# How a nanobody grips a helical repeat protein

The target is a TPR repeat-containing protein from Cyanophyceae, possibly one domain of a longer chain. TPR repeats are pairs of helices that commonly serve as docking surfaces for other proteins.

Target sequence: MAINEYTTAIAINPELAEAYSNRGIIYKAQGKLDLALADYNRALRLNPNYTEGYNNRGFLYGEQGKIDLAEADFNRALELNPNYANAYVGLGLVQMELKNTEAARTHLQKAQELSIAQGNTTLATKVANILQELP

The binder is a nanobody, which touches its target mainly through three loops, CDR1 to CDR3. Residues are numbered sequentially along each chain.

Starting nanobody: QVQLVESGGGLVQAGGSLRLSCTASGRTFGIIFYAWFRQAPGKEREFLATVSASSSNTYYMDSVKGRFTISRDKGKNTVYLQMDSLKPEDTAVYYCTAQLSLWAQYDYWGQGTQVTVSS

Here is the predicted structure of the unmutated complex.
């Protein structure tokens, strides 16, 4: 349903970066990671200052095990918006993959602080759970 | 795919107790966190409690800490919410959720079960 809606929007206006990014989210949820990546890349080509786009591609790269690429995208999202809590979660996860526990804790604590300040209870809870699992 | 089915809702008097269950089926092996949310009429969805599938560590919102207890039965792929000292303000649809990956940005949701607390 929603994927057809975004595909229609793209057919009408192929320059609509948000439509590609939104379709990419659905493709990722379906496990179609290559299609998701293609859509995220198109969205970022159309809008190189799209904070959410870098964040979303970073999480996709992380799921693919491409940790260096994920880190670059999260850093780019934070360059555009230093208070983007999800990107600090992403950097925390990057450091966990690299087995840098204290660096991971620092990023996750920042994500928690921002999530609480922004009223994002769902994200704050996920971060608290991750922090409790660190050695 | 993961399917979540909540049960155990119903009508209960203020001060009473109720136990909700959530049974997971499908590709459940990879679930890392379970959580309970609720949504009262006209209100936004509210997070309540979460439990780690591996460590069984828990976390509670202050509004329900001490009254609600989340737990799970690893052998049955079932998570529970024990609700004690219920108040009319606890009246809501209660939802179970599951997260399969730390890299995922979405959760699976059940259909919800109604809890009504009367005076």
């Amino acid at each position: 349903m929603a994927i057809n809606e975004y595909t229609t929007a793209i057919a009408i206006n192929p320059e609509l970066a948000e439509a590609y990014s939104n379709r990419g989210i659905i493709y990722k949820a379906q496990g179609k990671l290559d299609l998701a990546l293609a859509d995220y890349n198109r969205a970022l080509r159309l809008n190189p200052n799209y904070t959410e786009g870098y964040n979303n591609r970073g999480f996709l790269y992380g799921e693919q095990g491409k940790i260096d690429l994920a880190e670059a995208d999260f850093n780019r999202a934070l360059e555009l918006n230093p208070n983007y809590a999800n990107a600090y979660v992403g950097l925390g996860l990057v450091q966990m993959e690299l087995k840098n526990t204290e660096a991971a804790r620092t990023h996750l604590q920042k994500a928690q602080e921002l999530s609480i300040a922004q009223g994002n209870t769902t994200l704050a809870t996920k971060v608290a759970n991750i922090l409790q699992e660190l050695p | 795919q993961v399917q979540l089915v909540e049960s155990g809702g119903g009508l209960v008097q203020a001060g009473g107790s109720l136990r909700l269950s959530c049974t997971a089926s499908g590709r459940t092996f990879g679930i890392i966190f379970y959580a309970w949310f609720r949504q009262a009429p006209g209100k936004e969805r509210e997070f309540l409690a979460t439990v780690s599938a591996s460590s069984s560590n828990t976390y509670y919102m202050d509004s329900v800490k001490g009254r609600f207890t989340i737990s799970r039965d690893k052998g049955k792929n079932t998570v529970y919410l024990q609700m004690d000292s219920l108040k009319p303000e606890d009246t809501a649809v209660y939802y179970c959720t599951a997260q399969l990956s730390l890299w995922a940005q979405y959760d699976y949701w059940g259909q919800g079960t109604q809890v009504t607390v009367s005076s």

The site lies on the target's helices. In the starting model, the binder's Trp103, in CDR3, sits among the target's Phe59, Gly62, Glu63, Phe74, Leu93 and Val94. CDR2 supplies polar contacts to the target's Asn129 and Glu133. Everything here is computed, not measured: both the structures and the effect of each sequence change come from a structure prediction model's view of the interface.

Each mutant below is compared with the incumbent, the best design so far.

## Around Glu133 and Ala29

What is the binding consequence of pairing S55D in CDR2 with L102N in CDR3?

Prediction: None. The incumbent stays. Ser55 hydrogen-bonds to the target's Glu133, and Asp55 loses that contact. Asn102 keeps Leu102's packing on the target's Leu93 and Ile130 and adds its own hydrogen bond to Glu133. One polar contact may simply offset the other.

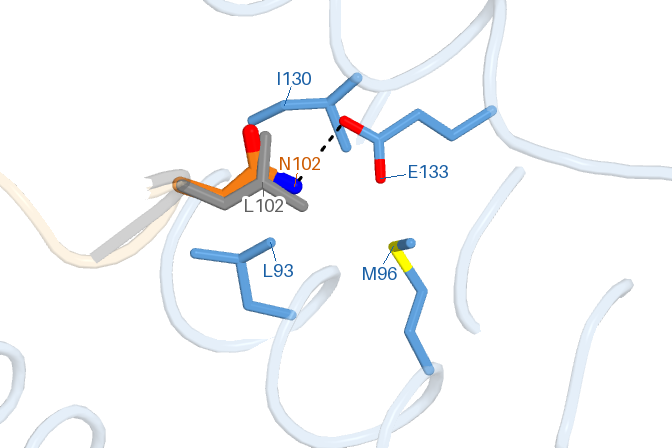
L102N, with the old side chain in gray, the new one in orange and the target's Leu93, Met96, Ile130 and Glu133 in blue. Dashes in these pictures mark polar contacts in a single prediction; the description keeps to bonds found in a majority of the models.

How does the mutant carrying N57S in CDR2 and Y106G in CDR3 compare with the incumbent in affinity?

Prediction: it matches closely, so the incumbent stays. Asn57 gives up a hydrogen bond to the target's Glu133, and Ser57 only grazes Gln132. Tyr106 packs on the target's Ala29 and bonds to its backbone; Gly106, with no side chain, does neither. These contacts may carry little weight in this setting.

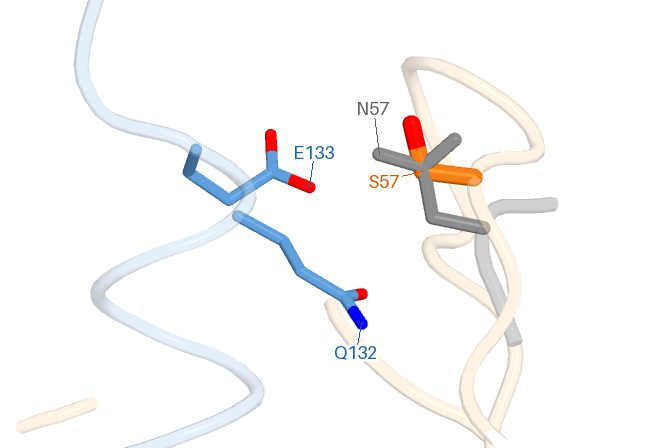
N57S beside the target's Gln132 and Glu133.

What do S54A in CDR2 and Y106D in CDR3 do to affinity for the target?

Prediction: they raise it, by a plain margin, and this mutant becomes the incumbent. Ser54 has only a glancing contact with the target's Glu133, which Ala54 lacks. Asp106 loses both of Tyr106's contacts with Ala29. Elsewhere, the binder's Ser101 gains a hydrogen bond to the target's Glu63. That may help, but the contacts don't clearly explain the gain.

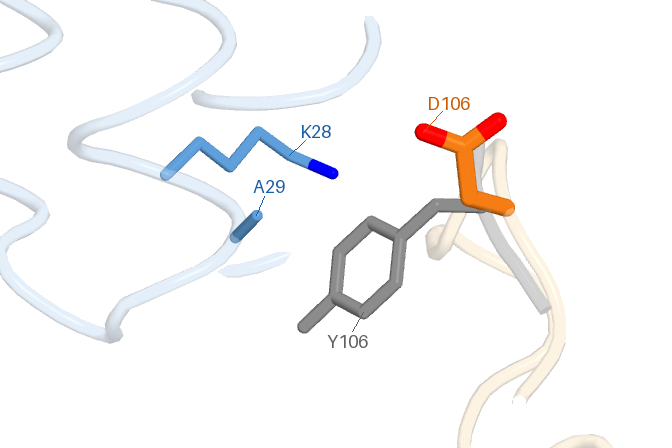
Y106D near the target's Lys28 and Ala29.

## Asn129, Glu63 and the surroundings of Trp103

Would a mutant with T50N in CDR2 and S101K in CDR3 bind more weakly than the incumbent, or more strongly?

Prediction: weaker, most likely, and by a large margin; the incumbent stays. Thr50 packs on and hydrogen-bonds to the target's Asn129, while Ser101 bonds to Glu63. With both replaced, the model no longer places the binder reliably. Lysine's charge is opposite to Glu63's, so simple charge matching doesn't explain the loss.

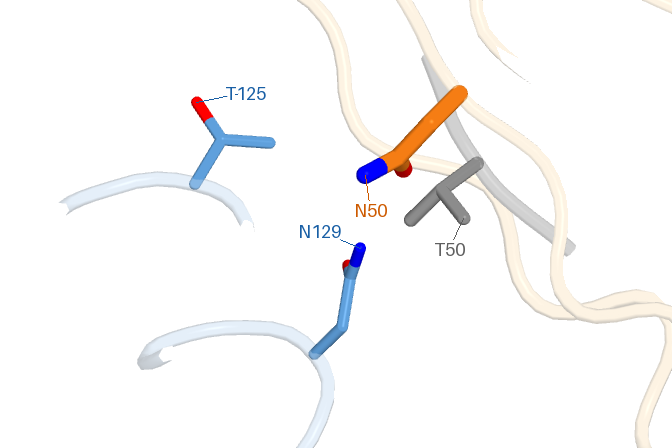
T50N beside the target's Thr125 and Asn129.

If F33T in CDR1 and S101R in CDR3 were the only differences from the incumbent, would binding remain the same?

Prediction: no, it would decrease greatly. The incumbent stays. Phe33 packs on the target's Asn129 and Glu133, and Ser101 bonds to Glu63. The mutant has no dependable predicted placement. Threonine is much smaller than phenylalanine and not aromatic, so lost packing is a plausible cause, though the substitutions aren't separated.

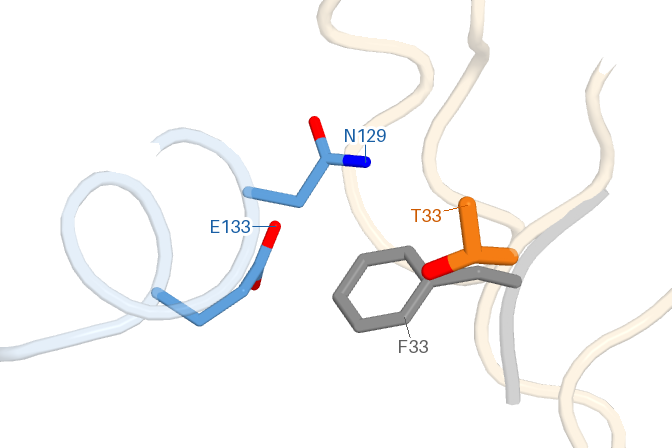
F33T beside the target's Asn129 and Glu133.

Would L102F and W103T, neighbors in CDR3, strengthen how the binder grips the target?

Prediction: no, they weaken the grip severely, and the incumbent stays. Trp103 packs on six target residues, including Phe59 and Phe74, and bonds to the backbone of Gly62; its own backbone bonds to Lys28. Leu102 packs on Leu93 and Ile130. The mutant's placement can't be trusted. Swapping a large aromatic for a small threonine probably costs much of that packing, but L102F changes too.

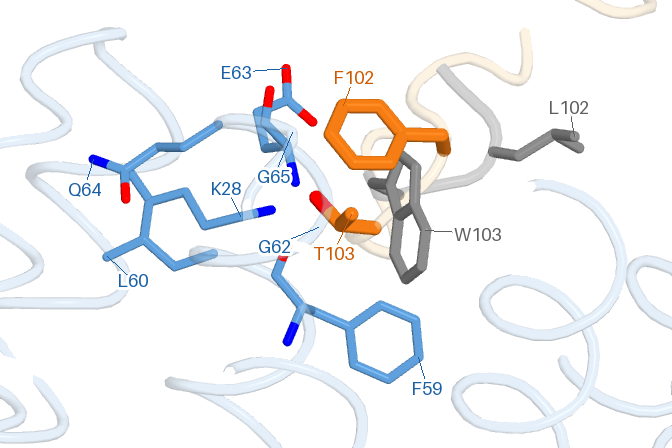
W103T and L102F, laid onto the earlier design's pose, with the target's Lys28, Phe59, Leu60, Gly62, Glu63, Gln64 and Gly65.

## Positions 102 and 106 in CDR3

What is the binding consequence of L102Y together with D106I?

Prediction: Improvement, and a large one. This mutant becomes the incumbent. Tyr102 keeps Leu102's packing on the target's Leu93 and Ile130 and adds Met96. Asp106 has no steady contact, whereas Ile106 packs on Ile25 and Ala29. The binder's Asp107 also gains a salt bridge with Lys126, although backbone hydrogen bonds to Lys126 from positions 102 and 104 disappear. Added nonpolar packing is a likely contributor, shared between the two substitutions.

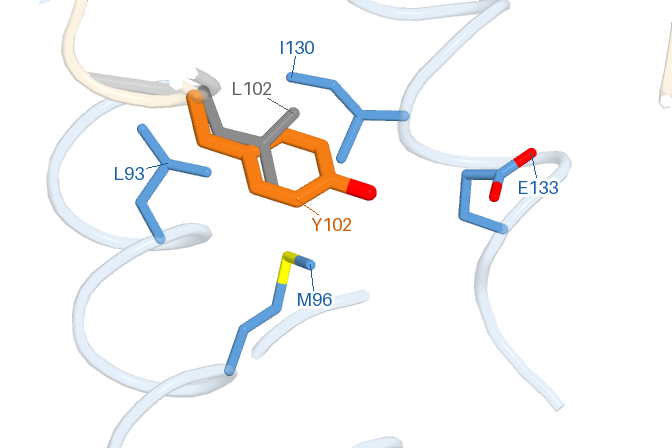
L102Y near the target's Leu93, Met96, Ile130 and Glu133.

## CDR2 along Gln132 and Glu133

How does the mutant carrying S55L and T58Y, both in CDR2, compare with the incumbent in affinity?

Prediction: it falls far short, so the incumbent stays. Ser55 bonds to the target's Glu133, and Leu55 doesn't. Thr58's backbone bonds to Gln132, but Tyr58 scarcely meets that residue. The binder's unchanged Tyr59 also loses its packing on Ala128. A nonpolar leucine can't replace serine's hydrogen bond, which may be part of the cost.

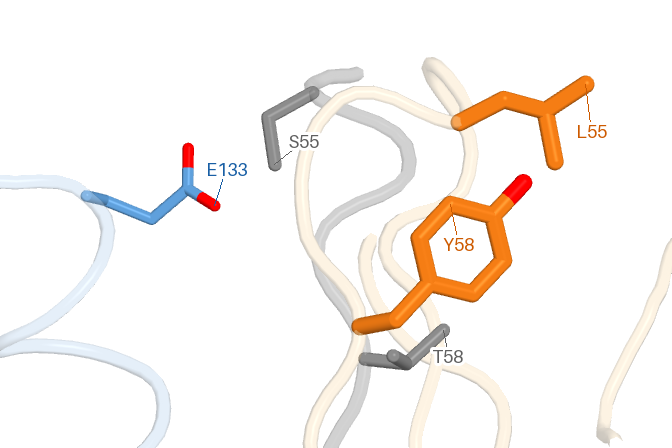
T58Y and S55L near the target's Glu133.

What do F33Y in CDR1 and S55D in CDR2 do to affinity for the target?

Prediction: they lower it, by a lot. The incumbent stays. Tyr33 keeps Phe33's packing on the target's Asn129 but not on Glu133. Asp55 replaces Ser55's hydrogen bond to Glu133 with a nearby like charge, and the binder's Ser52 loses its bond to Glu133 too. Repulsion may contribute, yet S55D came at no clear cost alongside L102N, so its effect seems to depend on context.

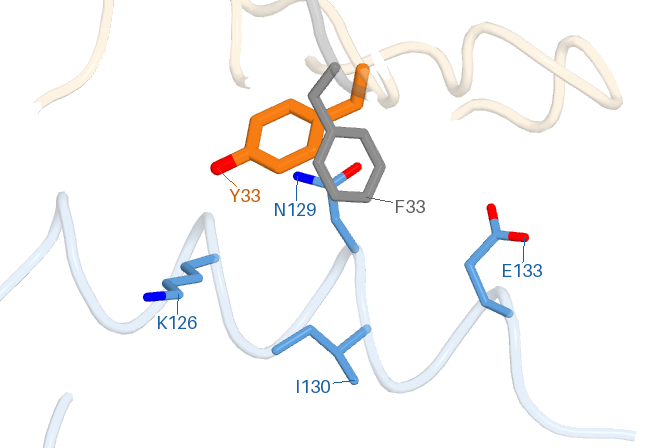
F33Y near the target's Lys126, Asn129, Ile130 and Glu133.

## From Ala128 to Lys126

Would a mutant with Y59K in CDR2 and Q105T in CDR3 bind more weakly than the incumbent, or more strongly?

Prediction: weaker, most likely, and by a large margin; the incumbent stays. Lys59 still packs on the target's Ala128, as Tyr59 does. Gln105 bonds to Asn56 and packs on Phe59, whereas Thr105 bonds to Lys28 and packs on Ile25. The binder's Asp107 loses its salt bridge with Lys126, a lost charge pairing that may matter.

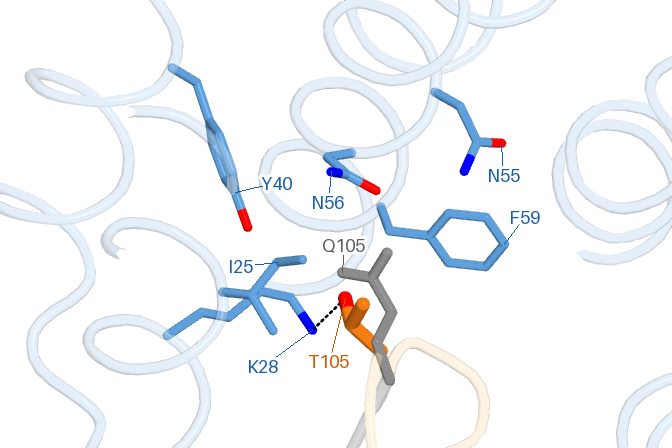
Q105T near the target's Ile25, Lys28, Tyr40, Asn55, Asn56 and Phe59.

If T58S in CDR2 and S101H in CDR3 were the only differences from the incumbent, would binding remain the same?

Prediction: no, it would decrease, plainly though not drastically. The incumbent stays. His101 keeps Ser101's hydrogen bond to the target's Glu63 and even packs on it. Ser58 loses the backbone bond that Thr58 makes to Gln132, and the binder's Tyr59 loses its packing on Ala128. The CDR2 losses may outweigh the extra contact at Glu63.

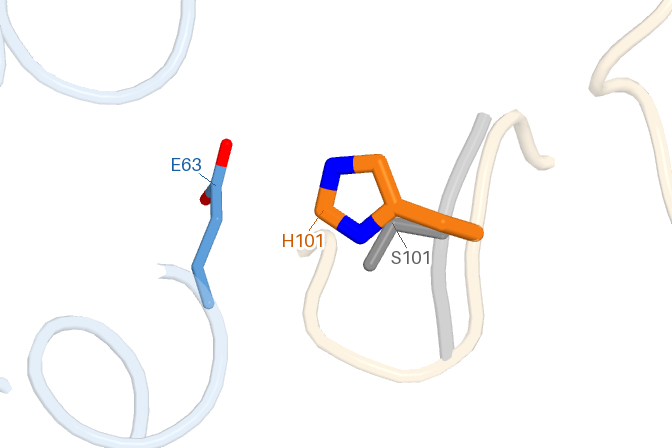
S101H beside the target's Glu63.

Would Y59N in CDR2 and D107H in CDR3 strengthen how the binder grips the target?

Prediction: no, they weaken it greatly, and the incumbent stays. Asn59 trades Tyr59's packing on the target's Ala128 for hydrogen bonds to Asn129 and Gln132. His107 loses Asp107's salt bridge with Lys126. Binder residues Thr50, Ser101 and Trp103 each lose a hydrogen bond as well. Losing the negative charge opposite Lys126 is a plausible part of the cost.

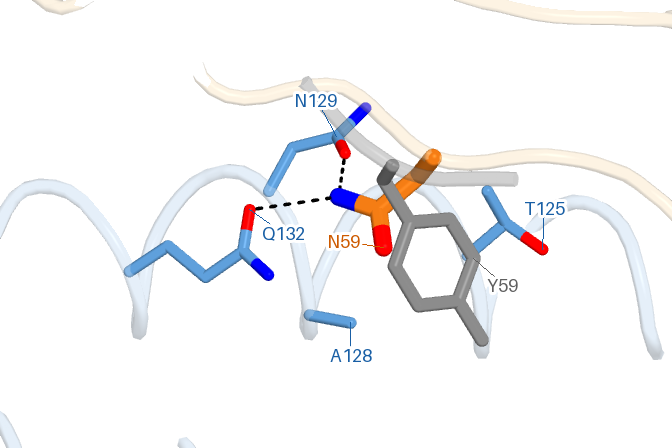
Y59N near the target's Thr125, Ala128, Asn129 and Gln132.

## Across CDR3 and CDR2

What is the binding consequence of Y102V together with I106Y, both in CDR3?

Prediction: Decline, and a large one. The incumbent stays. Tyr102 packs on the target's Leu93, Met96 and Ile130; Val102 reaches only Leu93. Ile106 packs on Ile25 and Ala29, while Tyr106 keeps only Ala29. The smaller valine probably covers less nonpolar surface, though position 106 loses packing too.

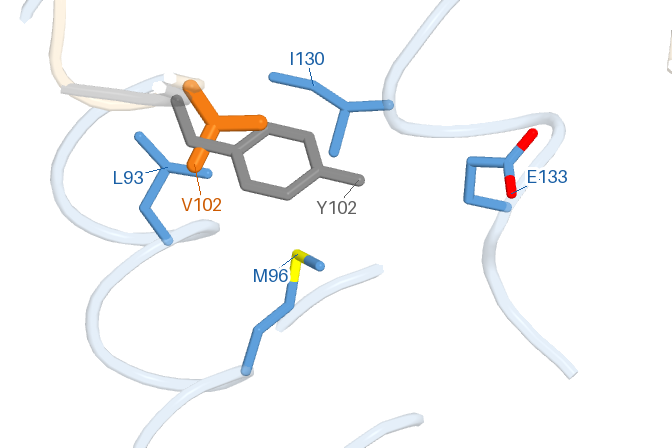
Y102V near the target's Leu93, Met96, Ile130 and Glu133.

How does the mutant carrying S52F in CDR2 and Q105M in CDR3 compare with the incumbent in affinity?

Prediction: it falls far short, and the incumbent stays. Ser52 bonds to the target's Glu133; Gln105 bonds to Asn56 and packs on Phe59. The mutant has no reliable placement, so its new contacts can't be read. Both substitutions put nonpolar side chains where polar ones make hydrogen bonds, a likely mismatch.

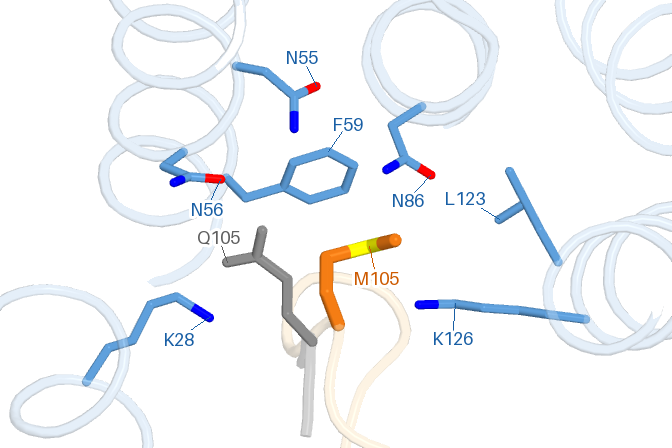
Q105M near the target's Lys28, Asn55, Asn56, Phe59, Asn86, Leu123 and Lys126.

What do I32V in CDR1 and Y59R in CDR2 do to affinity for the target?

Prediction: they raise it, by a plain margin, and this mutant becomes the incumbent. Neither Ile32 nor Val32 has a steady contact. Arg59 keeps Tyr59's packing on the target's Ala128, adds packing on Gln132, and bonds to Asn129 and the backbone of Thr125. The binder's Thr50 loses its bond to Asn129, while Phe33 gains packing on Ile130. Arginine's long, polar side chain probably helps, but I32V isn't tested apart from it.

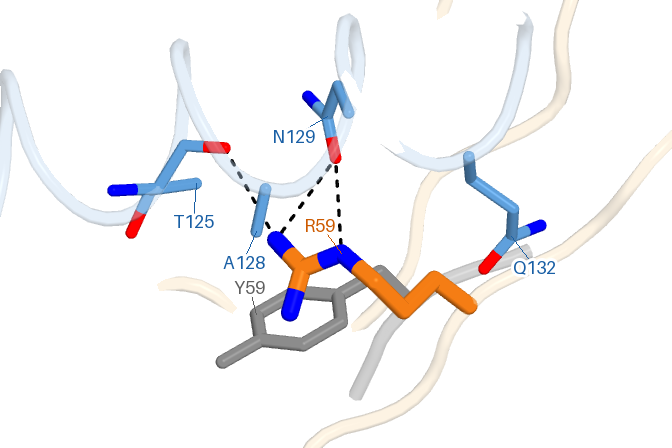
Y59R near the target's Thr125, Ala128, Asn129 and Gln132.

## The finished design

The last incumbent is the best design overall, predicted to be far better than the start. It carries I32V, S54A, Y59R, L102Y and Y106I.

Final nanobody: QVQLVESGGGLVQAGGSLRLSCTASGRTFGIVFYAWFRQAPGKEREFLATVSAASSNTRYMDSVKGRFTISRDKGKNTVYLQMDSLKPEDTAVYYCTAQLSYWAQIDYWGQGTQVTVSS

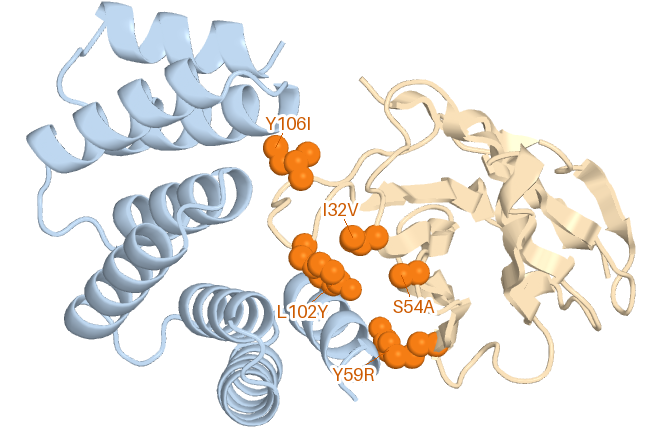
The whole final complex, with the target in pale blue, the binder in pale orange and the side chains that differ from the start as orange spheres.

## What this target wants from a binder

The predictions favor a CDR3 with a nonpolar, aromatic core. Trp103 has the broadest contacts, and the one mutant that replaces it fails badly, although L102F changes alongside. Position 102 seems to suit a large side chain that packs on the target's Leu93, Met96 and Ile130: tyrosine appears in a large gain, valine in a large loss. At 106, isoleucine fits beside Ile25 and Ala29, while the original tyrosine looks dispensable.

Around this core, the predictions favor matched polar contacts. Gln105 suits Asn56 and Phe59, Asp107 pairs with Lys126, and a small Ser101 suits Glu63; lysine, arginine and histidine at 101 all appear in losing pairs. In CDR2, Ser52 and Ser55 serve Glu133, where nonpolar replacements look risky and an added negative charge is at best neutral. Arg59 is the most promising choice near Ala128, Asn129 and Gln132; lysine and asparagine there appear only in losing pairs. In CDR1, Phe33 is best kept, since threonine and tyrosine both accompany large losses.

Nearly all of these lessons come from paired substitutions, so the share owed to each position remains uncertain. Whether any of these designs really binds is unknown.